# Reading a nanobody interface, side chain by side chain

The starting design was a 123-residue nanobody, modelled against a helix and neighbouring loops of a polyketide cyclase/dehydrase/lipid transport protein from Actinomycetes.

Target: MVERQRTFAFEIAVSSSADAPELFAMVSDGRRWAEWARPVVTEAYLEREGDPAPGGMGAVRVVGRKPLLFREETVEYEQDRRHAYRLLSAAPFRDYRGEITLIPLDGGGTDLVWRCSFVERVPGTGPALRAGLRSFINDLTKRLLRAAEH

Starting nanobody: QVQLVESGGGLVQAGGSLRLSCAASGAGAVPFLLTWFRQAPGKEREFVAAVVAINDVPTYLPSVKGRFTISRDNAKNTVYLQMSSLKPEDTAVYYCGGVWLNLDPSLTFDYYWGQGTQVTVSS

A model of the two together, with the target as the first chain:
Amino acid sequence: MVERQRTFAFEIAVSSSADAPELFAMVSDGRRWAEWARPVVTEAYLEREGDPAPGGMGAVRVVGRKPLLFREETVEYEQDRRHAYRLLSAAPFRDYRGEITLIPLDGGGTDLVWRCSFVERVPGTGPALRAGLRSFINDLTKRLLRAAEH
Amino acid sequence: QVQLVESGGGLVQAGGSLRLSCAASGAGAVPFLLTWFRQAPGKEREFVAAVVAINDVPTYLPSVKGRFTISRDNAKNTVYLQMSSLKPEDTAVYYCGGVWLNLDPSLTFDYYWGQGTQVTVSS
Repeated sequence: MVERQRTFAFEIAVSSSADAPELFAMVSDGRRWAEWARPVVTEAYLEREGDPAPGGMGAVRVVGRKPLLFREETVEYEQDRRHAYRLLSAAPFRDYRGEITLIPLDGGGTDLVWRCSFVERVPGTGPALRAGLRSFINDLTKRLLRAAEH
Repeated sequence: QVQLVESGGGLVQAGGSLRLSCAASGAGAVPFLLTWFRQAPGKEREFVAAVVAINDVPTYLPSVKGRFTISRDNAKNTVYLQMSSLKPEDTAVYYCGGVWLNLDPSLTFDYYWGQGTQVTVSS
């Protein structure tokens, strides 16, 4: 019997009073992650600028807190609307993809949806990894909004 | 190389409490995700609780939320599962496990788990 490695996914959906351009700048520029994602992110820099600079297509950010540093590459970039990235560094899963979509609201503010997906590397580990990652991304989302809102 | 040793299982009456412990040992690794699983005879292994090590935010299987608490003692390198309001349906072998980043000689993420501890809840 051959066990199949499964794909797992989740999303976090929130509304913010912050404007889409500011939220977009905070998430798409890897250098800014240390501004809003403390204390879980204390290292935040670009290994490679993207097109457009800083965080456009092909940008590679290094974010995290030593020794847990993650290298992430921008793979979709729509100014002020959509930022998607994939993981380049080692992980307990494969084919990780993250995506942040920003929808400006009439009268001000923004709907934010953070979607993530991955393939389990060790069969049976996916549900726990999804639960942990969902909890972690939810925490990051709260920190992002807190930092962006006045 | 992480080694995990569970303890604290046993027989308890419905409505009772147990505290499971999981001592982790091994040089050159740091935790990324800490978990508890359980498996009852003839059933699939199921996720019970997890905590992400970097921010200590827990998550739970819905049927145990409010009754079980995952926690850590970093000084003792130990993970706990406090179980209360136990039901016969909670009867299972409980496994601690998780994901560690191995620092030596290269950075790799590896999954480890223990041999399990039996929890039996009588009616």

Numbering is sequential along each chain, not an antibody scheme. The nanobody's CDR3 lay across a largely nonpolar patch formed by target P67, L68, F70 and A90 to P92. CDR2 and the framework met the target helix spanning T125 to F136, and CDR1 touched both regions. All structures and outcomes here are model predictions, untested by experiment. Every substitution was made in the nanobody, starting from the running best.

## CDR1 and CDR3 over the nonpolar patch

The first design was V30I+L101M+L103I. All three original side chains touched target P67, and L101 also touched target L68. Relative to the running best, it was predicted to bind worse. I103 stayed on P67, but M101 kept only L68 and I30 had no stable contact. Even conservative changes apparently loosened the fit around the proline.

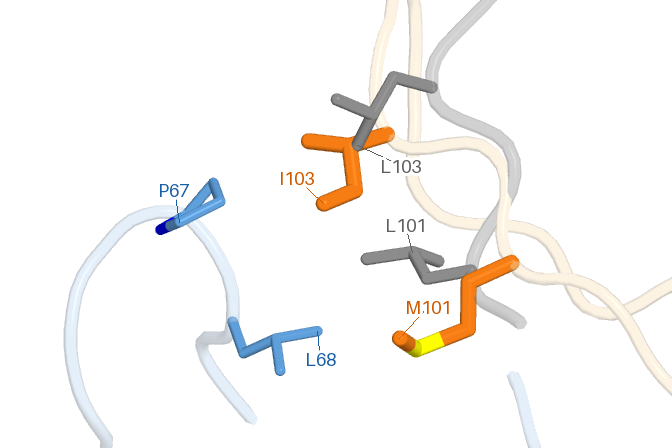
L101M+L103I beside target P67 and L68, with old side chains gray, new ones orange and target residues blue. Each close-up shows one of several predicted models, with close polar atoms joined by dashes; only those that persist from model to model count as bonds in the text.

Next came L33W+L101Y+F109S. L33 had rested on target A128 and L129, L101 on target P67 and L68, and F109 on target L68, F70 and A90 to P92. What these substitutions did to predicted binding was weaken it greatly. No reliable pose emerged. Added bulk at 33 and 101 or the missing ring at 109 could each have been responsible.

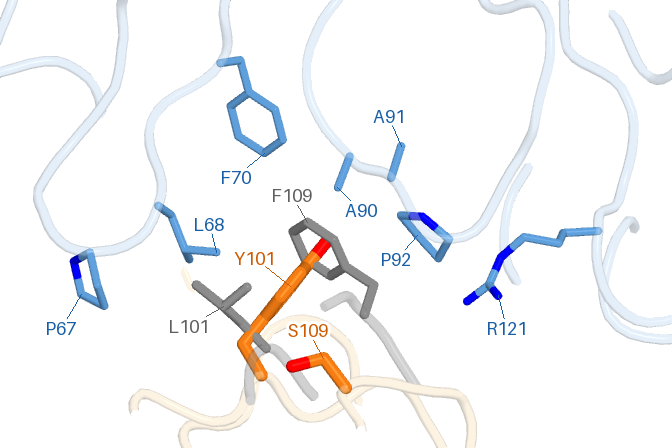
F109S+L101Y laid onto the earlier design's pose, near target P67, L68, F70, A90 to P92 and R121.

F32D+L33F+V57A was then examined. F32 had touched target L68, F70 and P92, L33 sat on the helix, and V57 grazed target S135 and D139. Modelled binding was sharply diminished. The pose moved, and although F33 added target T125, neither D32 nor A57 held a contact. A charge replacing a ring against a greasy surface was the likeliest culprit, though it was not isolated.

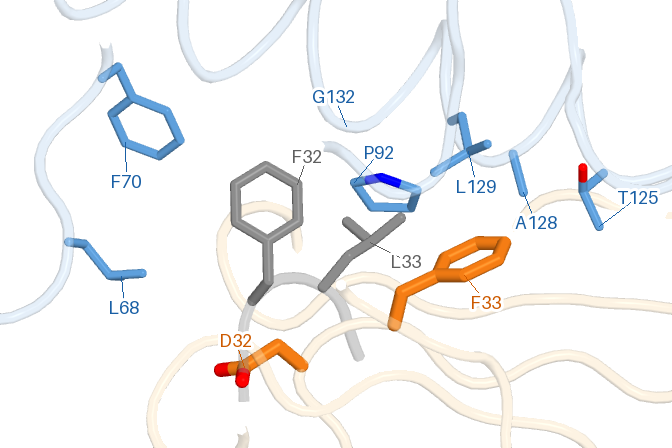
L33F+F32D with target L68, F70, P92, T125, A128, L129 and G132.

L101F+F109L+Y111F changed the two CDR3 residues on the patch, plus Y111, which touched target T125. With these substitutions, affinity was expected to stay roughly put. F101 kept its partners. L109 covered less, holding target F70 and A91 and a backbone hydrogen bond with A90, while F111 added target P92 and L129. Gains and losses may have cancelled, and the running best stayed unchanged.

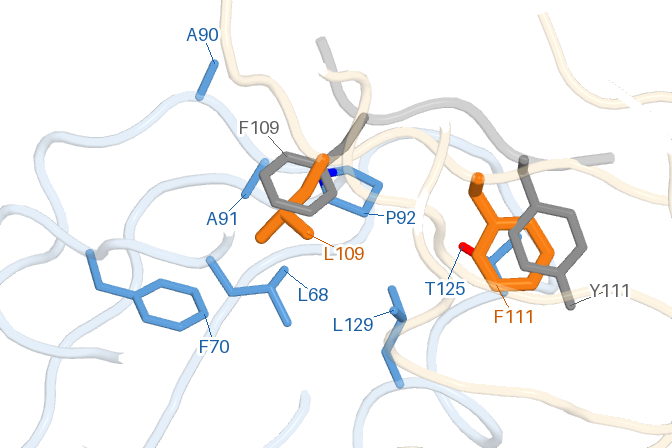
F109L+Y111F with target L68, F70, A90 to P92, T125 and L129.

## CDR2 beside the helix

I54F replaced an isoleucine that touched target V40, R65 and F136. Per the model, it probably boosted affinity. F54 kept only F136, but the nanobody resettled: F32 reached target L129, L33 reached target T125, and N55 hydrogen-bonded to the backbone of target G132. Some contacts went, including V30 with target P67. Aromatic packing and closer seating along the helix plausibly outweighed the losses. This design became the running best.

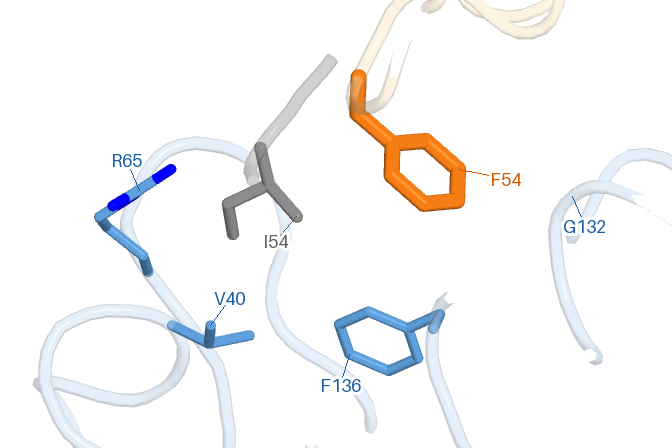
I54F with target V40, R65, G132 and F136.

D56N removed the charge from a residue with no lasting target contact. Predicted binding strength seemed level with the running best. N56 made no stable contact either, suggesting that this charge mattered little, and the substitution was not kept.

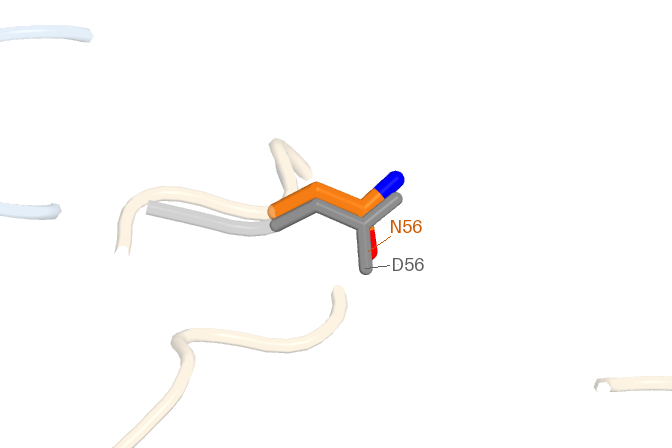
D56N, with no target residue close enough to be drawn.

## The target's loops and the start of its helix

Y111F was tried alone, with Y111 now resting on target V122. Relative to the running best, it was predicted to bind far worse. F111 kept V122 and added target P92, T125 and L129, while F32 lost target L129 and L101 lost target P67. The ring may have settled deeper at its neighbours' expense, but the contacts did not explain so large a drop. The same substitution had been part of a roughly neutral design earlier, so context apparently mattered.

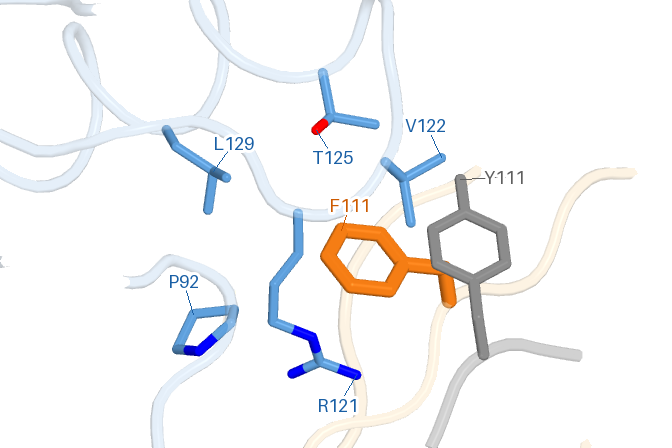
Y111F with target P92, R121, V122, T125 and L129.

In V52I+V99I+F109V, the original residues touched target G132, target P92, and target L68 plus A90 to P92, respectively. The combination weakened computed binding. I52 added target L129 and I99 stayed on P92, but V109 fell short of L68, which F32 also lost. Valine was probably too small to span the patch.

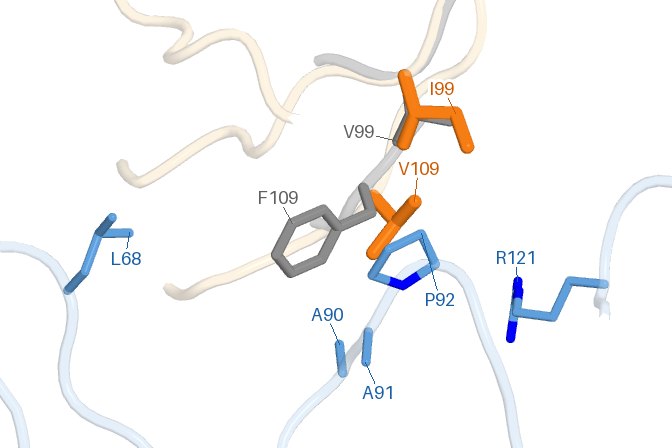
F109V+V99I with target L68, A90 to P92 and R121.

F109L was then examined alone, removing the ring that bridged target L68 and the A90 loop. Predicted binding was diminished. L109 held A90 to P92 but not L68, and F32 and L101 slipped off target L129 and P67, respectively. This suggested that nonpolar character alone could not replace the ring's reach.

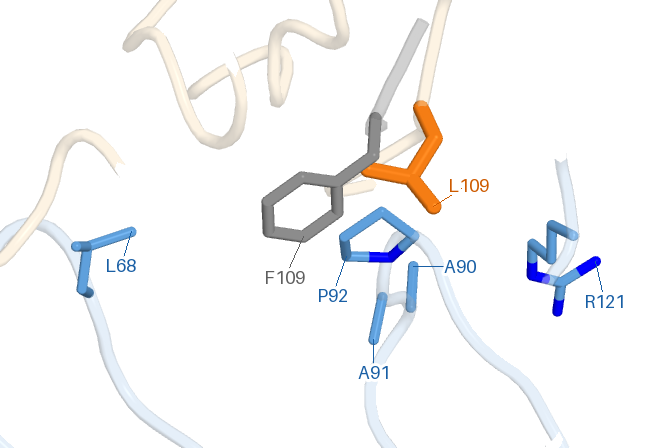
F109L with target L68, A90 to P92 and R121.

F32P replaced the ring lying against target L68, P92 and L129. With it, affinity was expected to decrease steeply. P32 held no target contact, the pose shifted, and the hydrogen bond from N55 to target G132 disappeared. As with aspartate earlier, the link between loops and helix was probably missed, and proline may also have distorted CDR1.

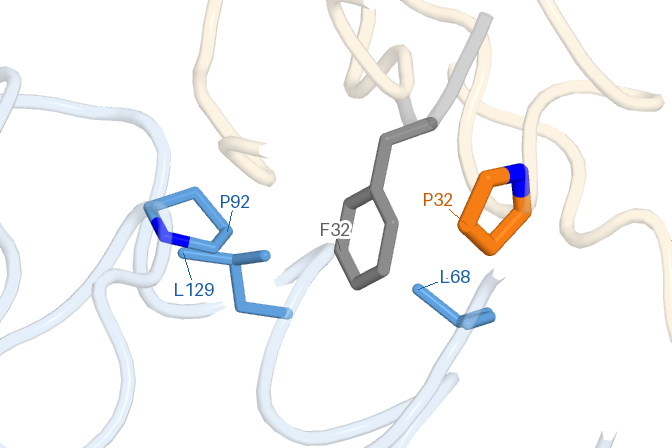
F32P with target L68, P92 and L129.

L101N+L103P+Y111P altered the leucines over target P67 and the tyrosine on target V122. Per the model, it lowered affinity greatly. N101 only brushed target L68 and P103 lost contact, though P111 still touched V122. Lost nonpolar cover and two prolines constraining CDR3 were both plausible causes.

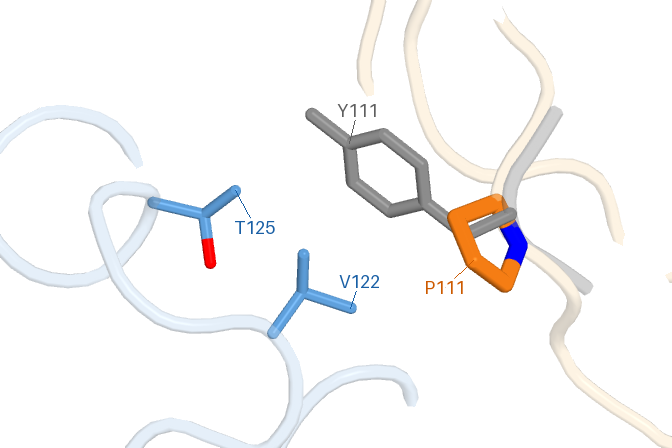
Y111P with target V122 and T125.

F109N put a small amide where the ring had met target L68 and A90 to P92. Modelled binding strength was lower than for the running best. N109 hydrogen-bonded to the backbone of A90 but packed against that residue alone, and F32 lost target L68 and L129. The bond evidently did not repay the lost packing.

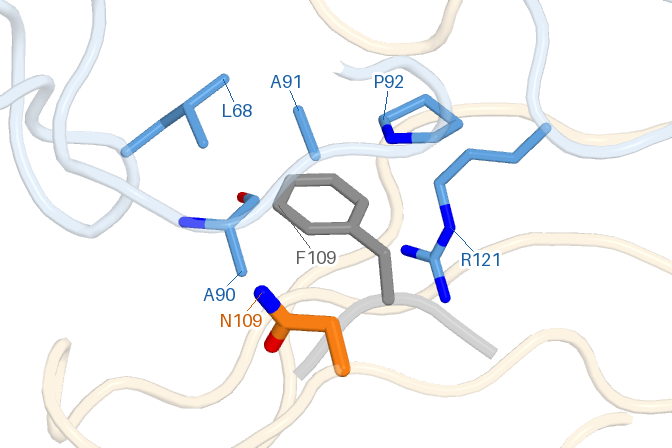
F109N with target L68, A90 to P92 and R121.

## Across the helix face and the adjoining loops

V52W+V99W+F109Y enlarged the residues on target G132, target P92 and the L68/A90 patch, respectively. Relative to the running best, it was predicted to bind worse. W52 added target L129, L133 and a hydrogen bond to the A128 backbone, and W99 added target R121 and V122. However, Y109 lost L68 and N55 lost its bond to G132. Bulk at 52 may have disturbed the seating on the helix, though the three effects could not be separated.

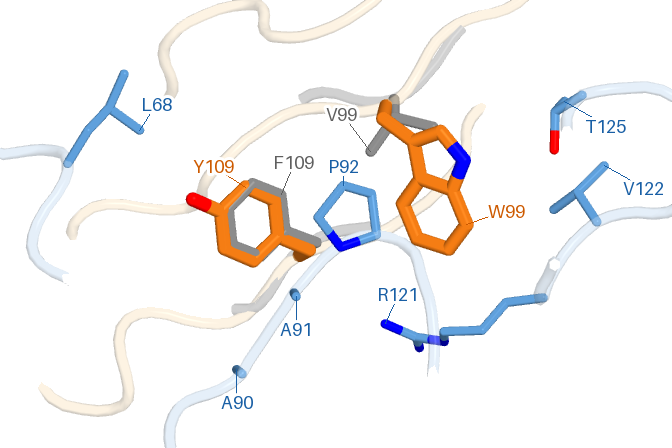
F109Y+V99W with target L68, A90 to P92, R121, V122 and T125.

F54Y+T59I+L101V changed the ring on target F136, the threonine on target P127 and A128, and the leucine on target P67 and L68. Its effect on computed binding was to weaken it. Y54 added target V40 and a hydrogen bond to target D139, I59 moved to target A131, and V101 lost P67. The pose shifted and the helix contacts that F32, L33 and N55 had gained with I54F vanished, which may have cost more than the new bond returned.

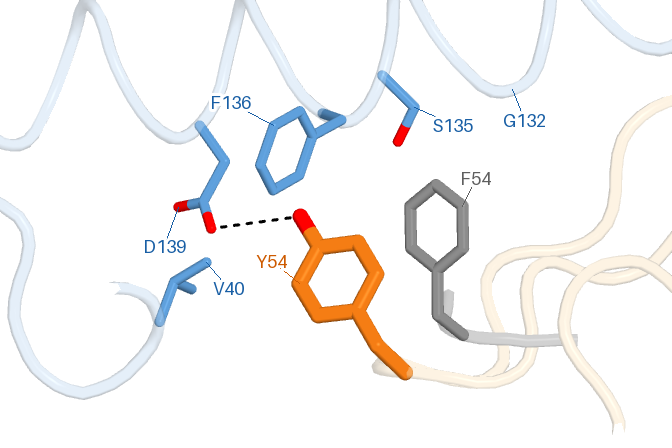
F54Y with target V40, G132, S135, F136 and D139.

L33I+A50Y+L101W was examined next. L33 had touched target T125 and L129, A50 had barely reached target A128, and L101 had covered target P67 and L68. Predicted binding was severely diminished. The model found no dependable pose, so no contacts could explain it, although crowding by two large rings was possible.

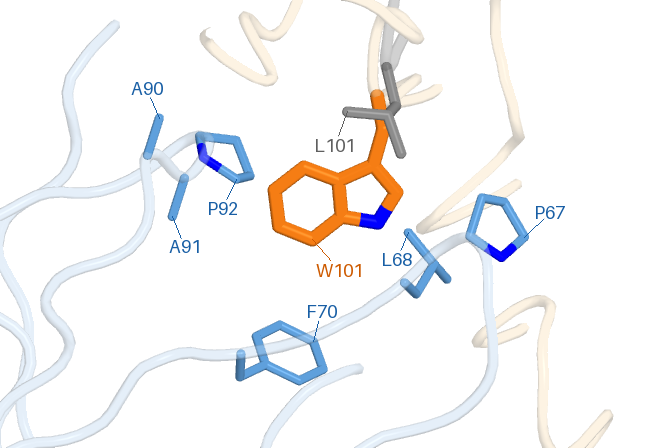
L101W with target P67, L68, F70 and A90 to P92.

In V99F+L107G+F109W, V99 had touched target P92, L107 had skimmed target P67 and A90, and F109 had bridged target L68 and the A90 loop. With these substitutions, affinity was expected to increase. F99 added target R121 and V122, while G107 made no steady contact. W109 kept the old partners, added target F70, and hydrogen-bonded to the A90 backbone, while its own backbone bonded to R121. Tryptophan plausibly combined phenylalanine's coverage with the kind of bond asparagine had made, but no substitution was isolated. All three joined I54F in the running best.

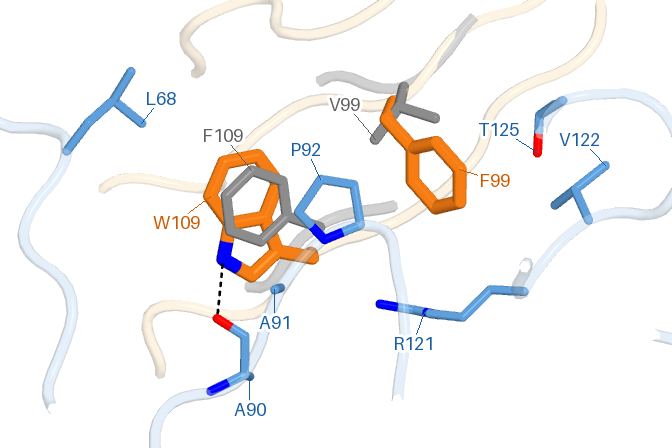
F109W+V99F with target L68, A90 to P92, R121, V122 and T125.

Y111S shortened the side chain resting on target V122. Per the model, it lowered affinity sharply. S111 had no stable contact, and both F99 and W109 lost their interactions with target R121. Tyrosine probably braced its neighbours, and given the phenylalanine result, neither a hydroxyl nor a ring alone seemed sufficient.

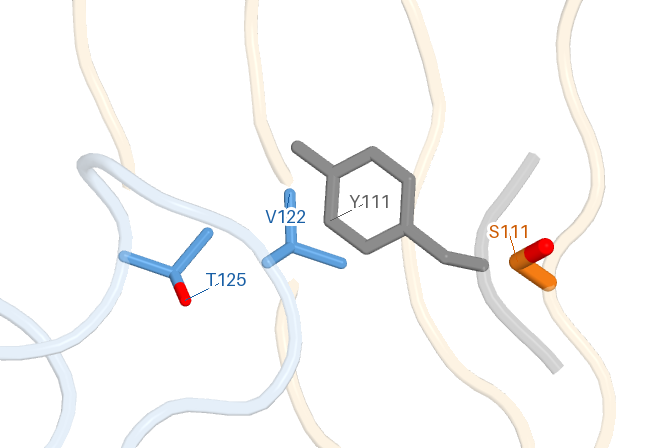
Y111S with target V122 and T125.

F32Y+L33A+T59H changed the ring on target P92, F93 and L129, the leucine on target T125 and L129, and the threonine on target A128. Predicted binding strength was far lower than for the running best. Y32 lost F93, A33 scarcely reached L129, and N55 lost its bond to target G132, although H59 added target P127. Thinner CDR1 packing on the helix was a likely cause.

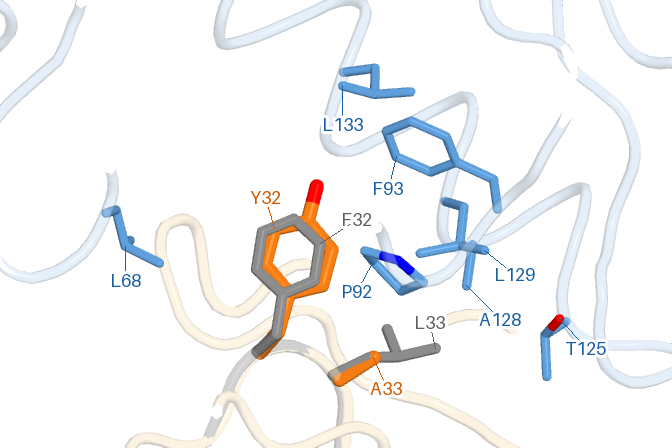
F32Y+L33A with target L68, P92, F93, T125, A128, L129 and L133.

## The interface as a whole

The best design overall carried I54F+V99F+L107G+F109W. It had a confidently modelled interface and was predicted to bind far better than the start.

Final nanobody: QVQLVESGGGLVQAGGSLRLSCAASGAGAVPFLLTWFRQAPGKEREFVAAVVAFNDVPTYLPSVKGRFTISRDNAKNTVYLQMSSLKPEDTAVYYCGGFWLNLDPSGTWDYYWGQGTQVTVSS

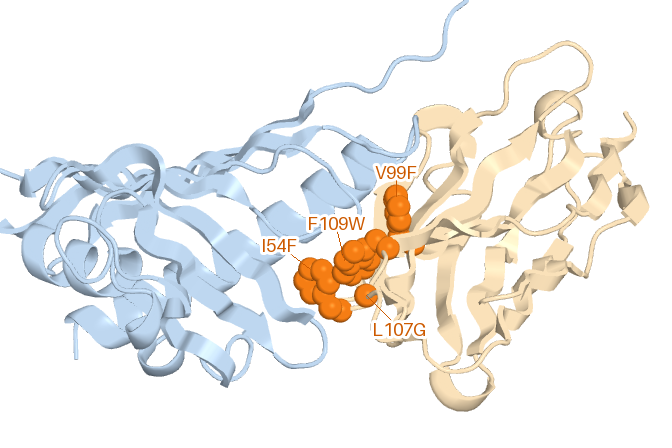
The whole final complex, with the target pale blue, the nanobody pale orange and side chains that differ from the start as orange spheres.

The predictions favored well-fitted aromatic residues on this largely nonpolar site. Nanobody position 109 called for a large ring spanning target L68 to the A90 loop, with tryptophan in the best design alongside F99 on target P92, R121 and V122. Single substitutions supported phenylalanine at 54 against target F136, phenylalanine at 32 between target P92 and L129, and tyrosine at 111 beside target V122.

Combined substitutions gave weaker support for leucines at 33, on the helix, and at 101 and 103, over target P67. The best design also kept compact residues at 50 and 52 and the N55 hydrogen bond to the target G132 backbone. Position 56 tolerated losing its charge.

The predictions argued against small or polar replacements at 32, 109 and 111, prolines in the contact loops, and adding several bulky residues around 33, 50 and 101. New contacts or hydrogen bonds at one position were a poor guide when its neighbours lost theirs.